# Substitutions in a minibinder against an IPExxxVDY family protein

The target is an IPExxxVDY family protein from unclassified Bacteroidota.

Target sequence: MPRKHTLAYVSQEEYRVIAIISSLKDYRFTFFLNQVLGIDLIHYDDIAYARSGDVMCTYSWFCFHDAQLHTNYYLISNKHSGGALLATVKEADYLLLIKNLTDPDRVKQLVSDIRTITNVVTAFEVQPQSVKDMNALLDTNENHEMEQLMKK

Starting binder sequence: DEKEEYLLTLLSTYEKRNERYEKEYEELIAAGKFKDAKKIMKELRVSMKRYKLIKEILKEYLKEQ

In silico complex, binder last:
């Protein structure tokens, strides 16, 4: 058993992350993603994020709450002229964050389904603990979610 | 009502997260790992603030219903 050198963050354990490479623009990609996954991602305000020492950039942000499975989906664009949201996976155009996914086999199913979209080059699961800045992104995402819930 | 269910799901998520952080804190204290326990307490405080905010959002939403 490998020995931990840092604290495990509970919030990282609540999320599964899928990186997606696709040339589709966000509203078109989201349309096909919704159909293939049977979800209803809706566009909210862009999320603002700055990597350490970098200029603040905004990225498109879509959200869907699955009431039956108690699962949240967040689709966030990863690319901006000012730099990728997650530099570790800078090749990805989109990140799909999934909170409270209870079925461990579901992620493999989601990745497989996303790969069937014609203009998707590939998709793969990213382990949150292997990504520098994942905690900062998840924290920013949760603050942004709260802001969107307060607005209406 | 989808928004009420969403807010209730968030409350449940943060409640479970808070319980896990509390248990981890107690285990770290018992093990004498006080620097690690301090880091967990910082995360717990953030999570508790979010829980309180969601409760207020839910309370306001239910008043409008």
């Amino acid at each position: 058993m490998p020995r931990k050198h840092t604290l495990a963050y509970v919030s990282q354990e609540e999320y599964r992350v899928i990186a997606i490479i696709s040339s589709l623009k966000d509203y078109r990609f989201t349309f096909f993603l919704n159909q293939v996954l049977g979800i209803d991602l809706i566009h909210y305000d862009d999320i603002a994020y700055a990597r350490s020492g970098d200029v603040m950039c905004t990225y498109s942000w879509f959200c869907f709450h699955d009431a039956q499975l108690h699962t949240n989906y967040y689709l966030i664009s990863n690319k901006h002229s000012g730099g990728a949201l997650l530099a570790t996976v800078k090749e990805a155009d989109y990140l799909l964050l999934i909170k409270n996914l209870t079925d461990p086999d579901r992620v493999k199913q989601l990745v497989s389904d996303i790969r069937t979209i014609t203009n998707v080059v590939t998709a793969f699961e990213v382990q949150p603990q292997s990504v520098k800045d994942m905690n900062a992104l998840l924290d920013t995402n949760e603050n942004h979610e709260m802001e969107q819930l307060m607005k209406k | 009502d989808e928004k009420e269910e969403y807010l209730l799901t968030l409350l449940s998520t943060y409640e479970k997260r808070n319980e896990r952080y509390e248990k981890e804190y107690e285990e770290l204290i018992a093990a004498g790992k006080f620097k690690d326990a301090k880091k967990i307490m910082k995360e717990l405080r953030v999570s508790m603030k979010r829980y309180k905010l969601i409760k207020e959002i839910l309370k306001e939403y239910l008043k409008e219903q």

All structures and binding outcomes here are computational predictions, not measurements.

## 1. R20Q/Y21L/R50Q

The R20Q/Y21L/R50Q variant's engagement with the target likely fades sharply, and no reliable pose emerges. In the parent sequence, R20 forms a salt bridge with target E13, Y21 rests on target V10, and R50 pairs with target D139 and E142. Removing two positive charges from this acidic surface is a plausible cause.

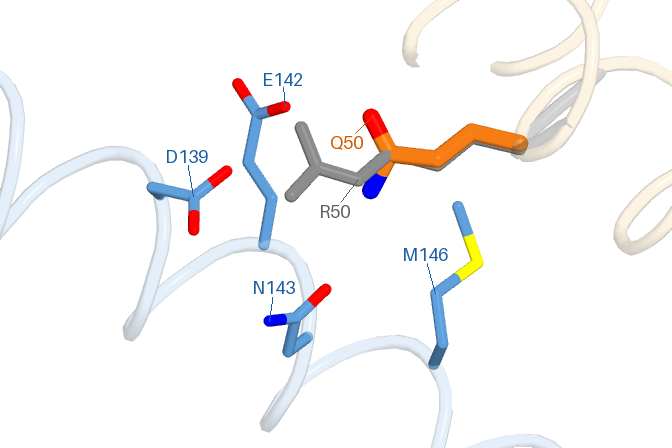
R50Q overlaid on the parent pose, with the old side chain gray, the new one orange, and target D139, E142, N143 and M146 blue. These views use one predicted model apiece and draw its polar contacts as dashes; the discussion ignores those that don't recur across predictions.

## 2. L10M/E43H

Once L10M/E43H is made, the predicted interaction is undermined. M10 reaches target L149, which leucine only grazed, but H43 gives up the glutamate's packing against target Y9. Binder Y14 also leaves target M146, and these losses may outweigh the gain.

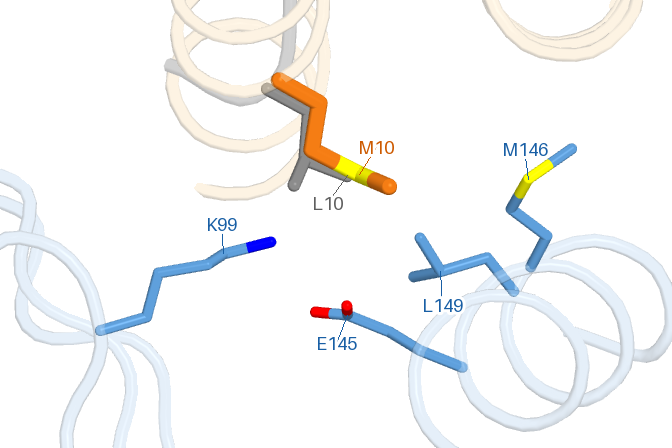
L10M beside target K99, E145, M146 and L149.

## 3. E5D/I40T

Against the target, E5D/I40T is predicted to outperform the parent sequence. The shorter D5 keeps hydrogen bonds to target H65 and H70, while T40 draws back from target L7. Binder Y6 gains a backbone hydrogen bond to target H65, and binder T9 loses its bond to target H70. Aspartate may seat the helix more favorably, although neither substitution is isolated. Both are carried forward.

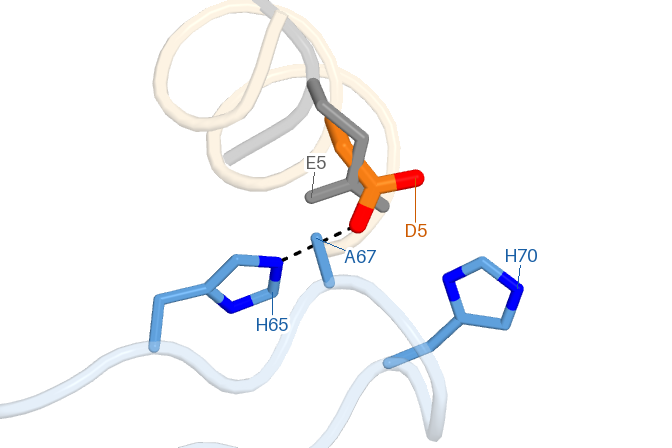
E5D beside target H65, A67 and H70.

## 4. D5L/T13Y

Here D5L/T13Y greatly lowers predicted binding. Leucine cannot make the aspartate's hydrogen bonds to target H65 and H70, and Y13 trades a hydrogen bond to target N100 for packing against K99 and N100. Added bulk seems a poor replacement for these polar contacts.

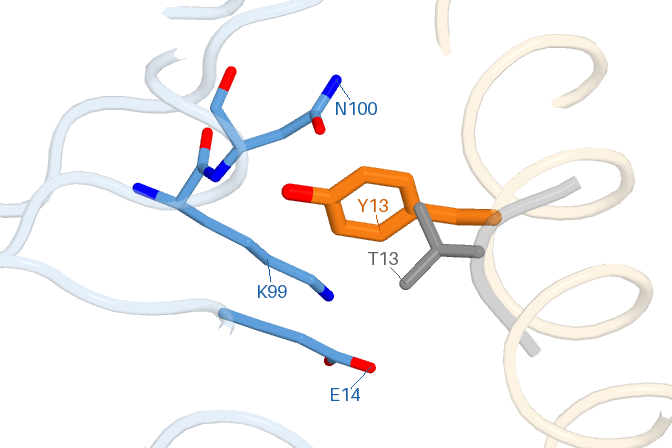
T13Y beside target E14, K99 and N100.

## 5. D5Y/A37P/K39R

The D5Y/A37P/K39R variant's modelled engagement falls steeply. R39 gains hydrogen bonds to the target backbone at L7 and A8, but Y5 loses those to both target histidines. P37 makes no lasting target contact, yet proline could disrupt the binder's second helix.

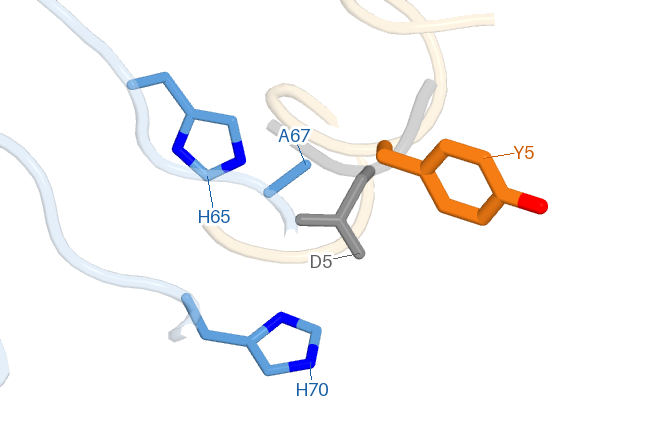
D5Y beside target H65, A67 and H70.

## 6. K3R/R20K/I57V

With K3R/R20K/I57V, the computed interaction is roughly preserved. R3 only brushes target L149, as lysine did, and K20 retains the arginine's contacts with target V10 and E13. The smaller V57 lets go of target M150 at little apparent cost. The parent sequence stays unchanged.

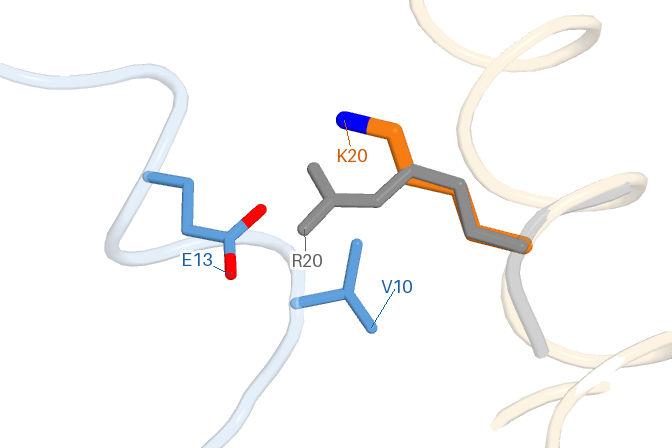
R20K beside target V10 and E13.

## 7. R20I/K33P/I54F

The R20I/K33P/I54F variant is expected to perform worse than the parent sequence. I20 keeps target V10 but cannot pair with E13, and P33 lies in a binder loop off the interface. F54 adds contact with target L149, yet binder Y14 and R50 lose target M146, and binder L53 loses target M150. The ring may crowd its neighbors.

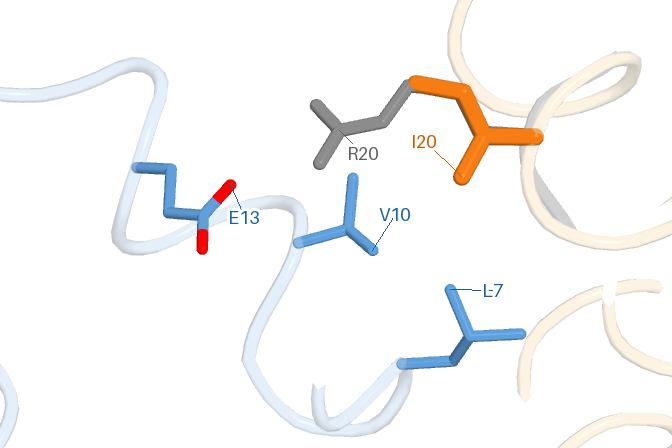
R20I beside target L7, V10 and E13.

## 8. R20K/E56K

Here R20K/E56K raises predicted binding. K20 stays against target V10 without the E13 salt bridge, and binder Y21 gains a hydrogen bond to the V10 backbone. Binder position 56 has no stable contact before or after, but reversing its charge may suit the acidic target. Both substitutions join the parent sequence.

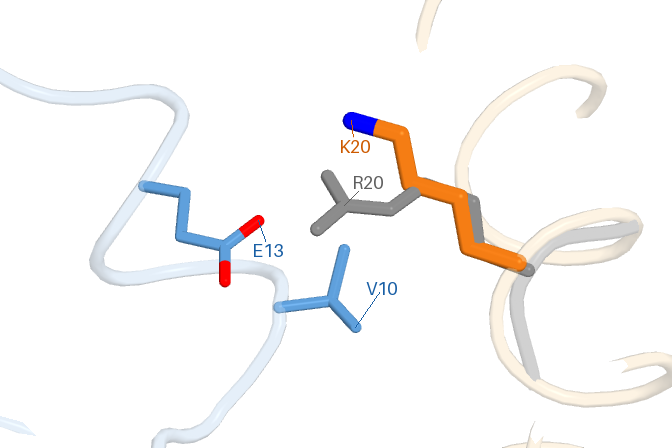
R20K near target V10 and E13.

## 9. Y14R/E43V

The Y14R/E43V variant's engagement is predicted to fade markedly. R14 forms a salt bridge with target E142 but loses the ring's packing on E142 and M146. V43 adds target L7 to its Y9 contact, while binder K20 and Y21 lose interactions with target V10. The new contacts apparently cannot compensate.

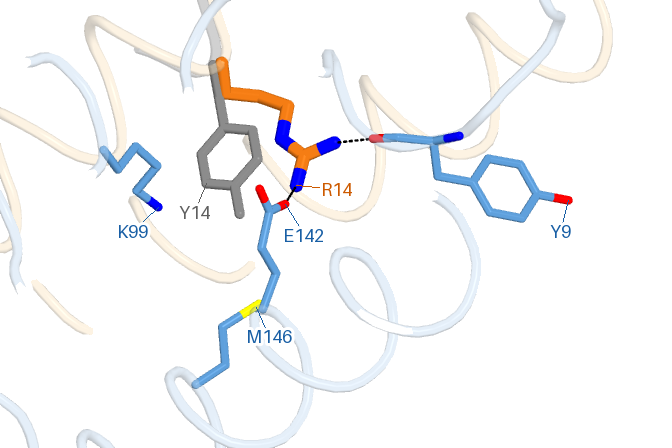
Y14R beside target Y9, K99, E142 and M146.

## 10. D5R/Y6L/Y14F

Once D5R/Y6L/Y14F is made, the modelled interaction is severely undermined, and the binder cannot be placed with confidence. The original side chains hydrogen-bond to target H65 and H70 (from D5), E145 (from Y6) and E142 (from Y14). Replacing them together probably removes too many anchors.

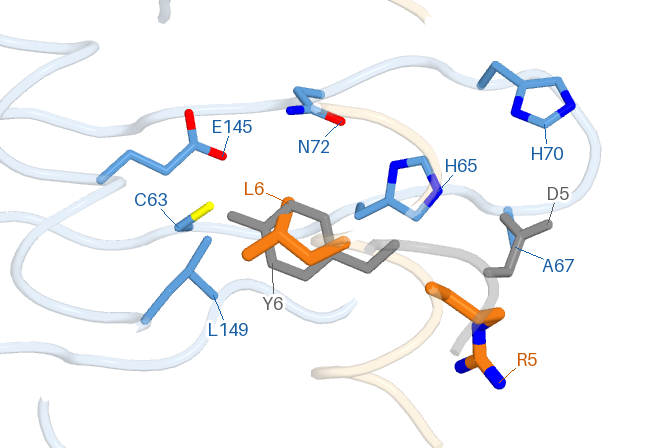
D5R and Y6L beside target H65, H70, N72 and E145.

## 11. D5W/Y6H/K20W

Against the target, D5W/Y6H/K20W is predicted to perform far worse than the parent sequence. H6 still bonds to target E145, and W20 adds packing on target L7. However, W5 loses target H70, and binder Y14 no longer packs against target E142 or M146. The large indole rings may shift the first helix.

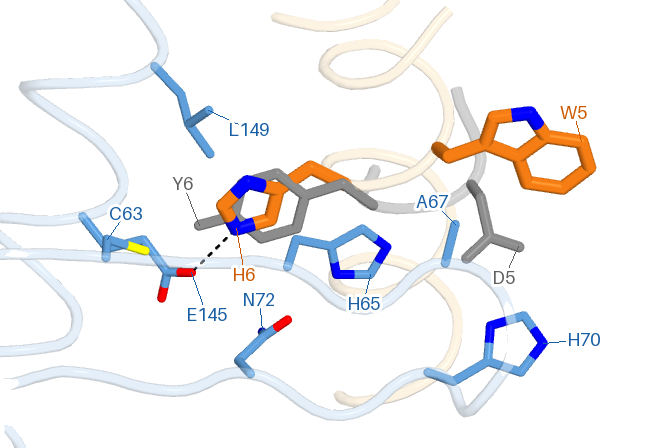
D5W and Y6H beside target H65, A67, H70 and E145.

## 12. T9L/R50F

Here T9L/R50F sharply lowers computed binding, leaving no dependable pose. L9 puts a larger side chain where threonine met target H65 and H70. F50 can reproduce neither the arginine's salt bridges to target D139 and E142 nor its hydrogen bond to N143, which is probably the greater cost.

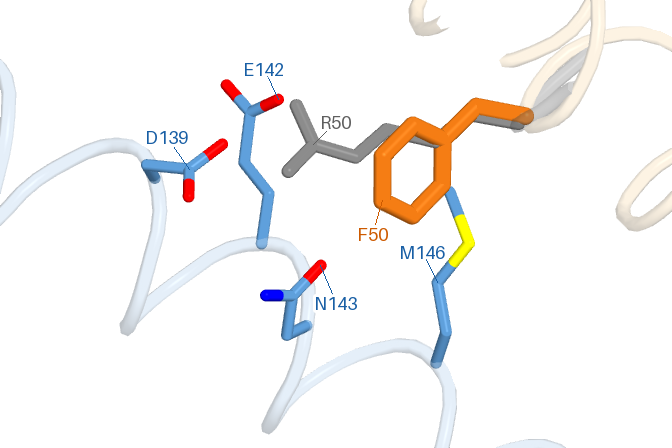
R50F overlaid on the parent pose, beside target D139, E142, N143 and M146.

## 13. R17Y/E43M/L53A

The R17Y/E43M/L53A variant's predicted engagement weakens greatly. Y17 replaces salt bridges to target E14 and E142 with packing and a hydrogen bond, while A53 scarcely reaches target M146 and M150. M43 spreads across target L7, A8 and Y9, seemingly without making up for the lost charge pairing and hydrophobic cover.

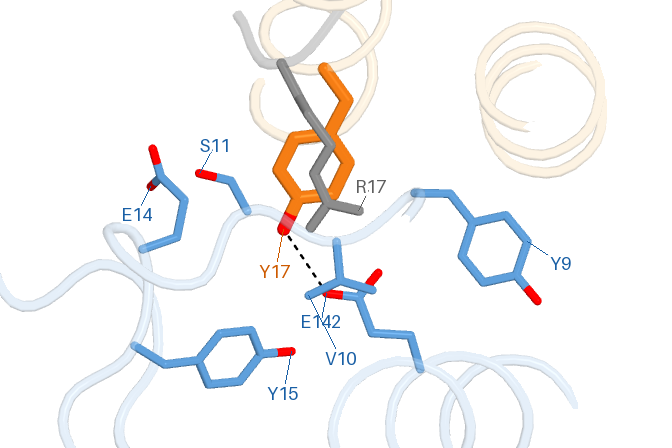
R17Y beside target V10, S11, E14 and E142.

## 14. Y21M/L28H

With Y21M/L28H, the computed interaction is heavily undermined. M21 lacks the hydroxyl that could bond to the target V10 backbone and moves onto target Y9. Binder R17 loses target V10, and binder Y14 loses its packing. Binder position 28 makes no stable contact either way, so the tyrosine's removal is the more visible explanation.

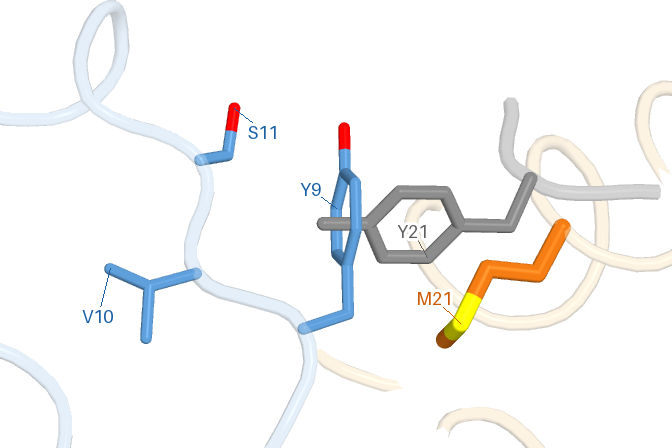
Y21M beside target Y9, V10 and S11.

## 15. E43L/I54V

The E43L/I54V variant is expected to underperform the parent sequence. Binder position 43 moves from target Y9 to A8. V54 keeps the isoleucine's contact with target M146, although binder R50 loses its own. Leaving target Y9 may contribute, as with E43H.

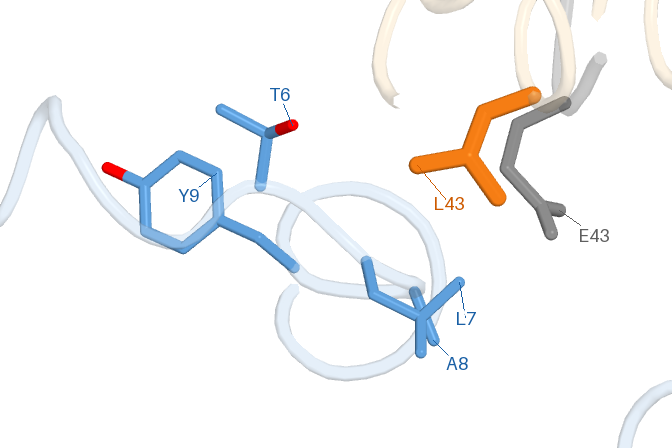
E43L beside target L7, A8 and Y9.

## 16. E24Q/I54V/I57V

Here E24Q/I54V/I57V raises predicted binding. Where glutamate only skimmed target V10, Q24 hydrogen-bonds to the target A8 backbone, and binder K39 settles against target L7. V54 keeps target M146, while V57 releases M150. Each valine appeared earlier in a variant that brought no gain, suggesting that the amide, a hydrogen-bond donor, helps, though it is not tested alone. All three are carried forward.

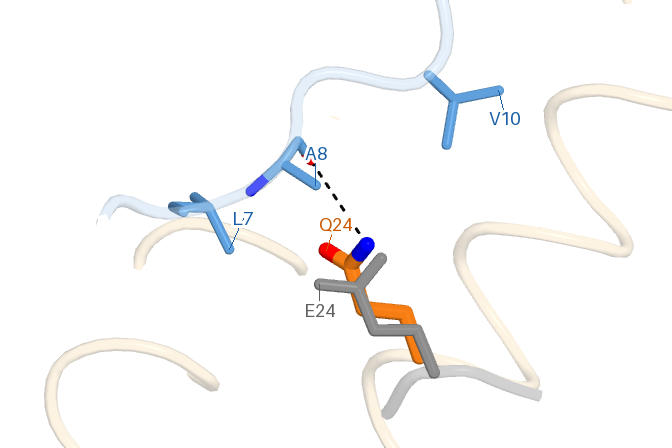
E24Q beside target L7, A8 and V10.

## 17. R17Y/R50Q

The R17Y/R50Q variant's modelled engagement drops drastically, with no trustworthy pose. In the parent sequence, both arginines pair with target E142, while R17 also reaches target E14 and R50 target D139. Neutral replacements presumably leave this acidic cluster without its partners.

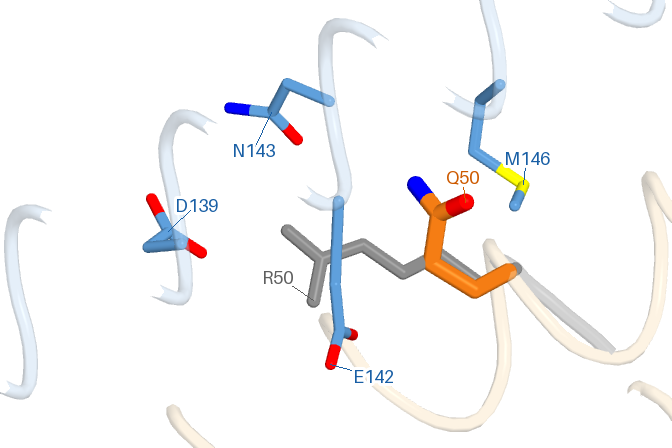
R50Q overlaid on the parent pose, near target D139, E142, N143 and M146.

## 18. K3L/K39R/L53Q

Once K3L/K39R/L53Q is made, the predicted interaction is badly undermined and the binder's placement becomes uncertain. Previously, K3 hardly met target K152, K39 lay against target L7, and L53 covered target M146 and M150. Polar glutamine may suit those methionines poorly, but there are no reliable contacts to confirm it.

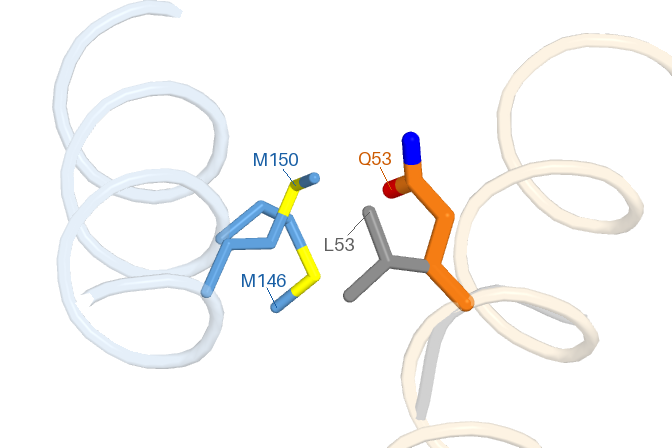
L53Q overlaid on the parent pose, beside target M146 and M150.

## 19. Y6F/Q24A

Against the target, Y6F/Q24A is predicted to fare far worse than the parent sequence. F6 preserves the ring's packing but has no hydroxyl to bond with target E145. A24 loses the bond to the target A8 backbone, and binder K39 leaves target L7. Either missing hydrogen bond could matter.

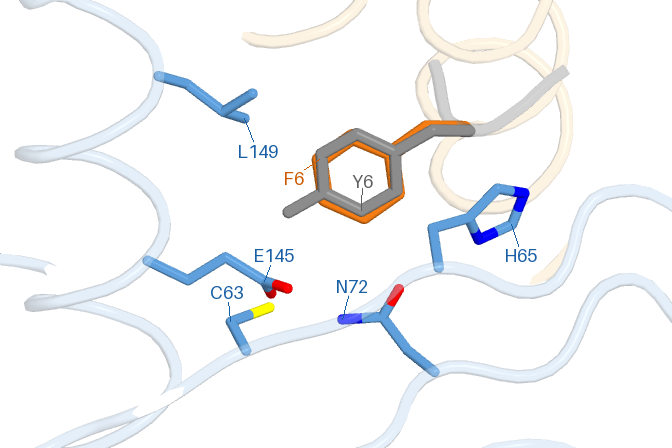
Y6F beside target H65, N72, E145 and L149.

## Final design

The best design is variant 16, which carries E5D/R20K/E24Q/I40T/I54V/E56K/I57V. Its interface is confidently modelled, and it is predicted to bind far better than the starting binder.

Final sequence: DEKEDYLLTLLSTYEKRNEKYEKQYEELIAAGKFKDAKKTMKELRVSMKRYKLVKKVLKEYLKEQ

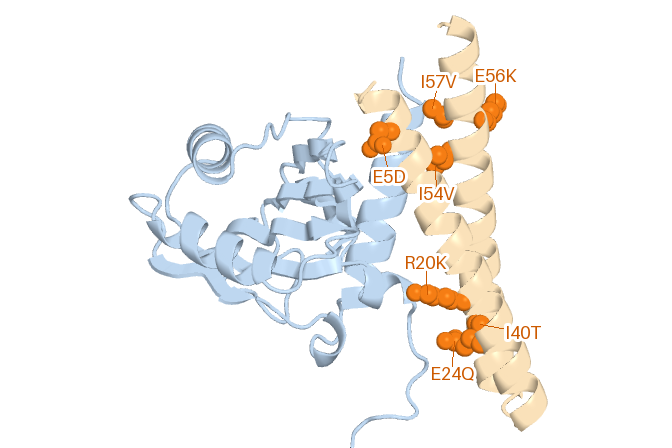
The final complex, with the target pale blue, the binder pale orange and the substituted side chains as orange spheres.

## What the target wants

Because substitutions always come in groups, preferences at single positions are inferences.

The predictions favor arginines at binder positions 17 and 50, facing target E14, D139 and E142. Along the first helix, they favor a short aspartate at 5 for target H65 and H70, and tyrosines that both pack and hydrogen-bond: Y6 by target H65 and E145, Y14 by target E142 and M146, and Y21 by target V10. Lysine suits binder positions 20 and 56, and glutamine at 24 reaches the target A8 backbone.

On the second helix, they favor leucine at 53 over target M146 and M150, a modest aliphatic residue at 54, and glutamate at 43 against target Y9. Binder positions 40 and 57 tolerate smaller side chains.

The predictions argue against neutralizing R17 or R50, putting bulky residues at 5, replacing the three tyrosines or E43, and making 53 small or polar. Extra packing repeatedly fails to rescue variants that give up the central polar contacts.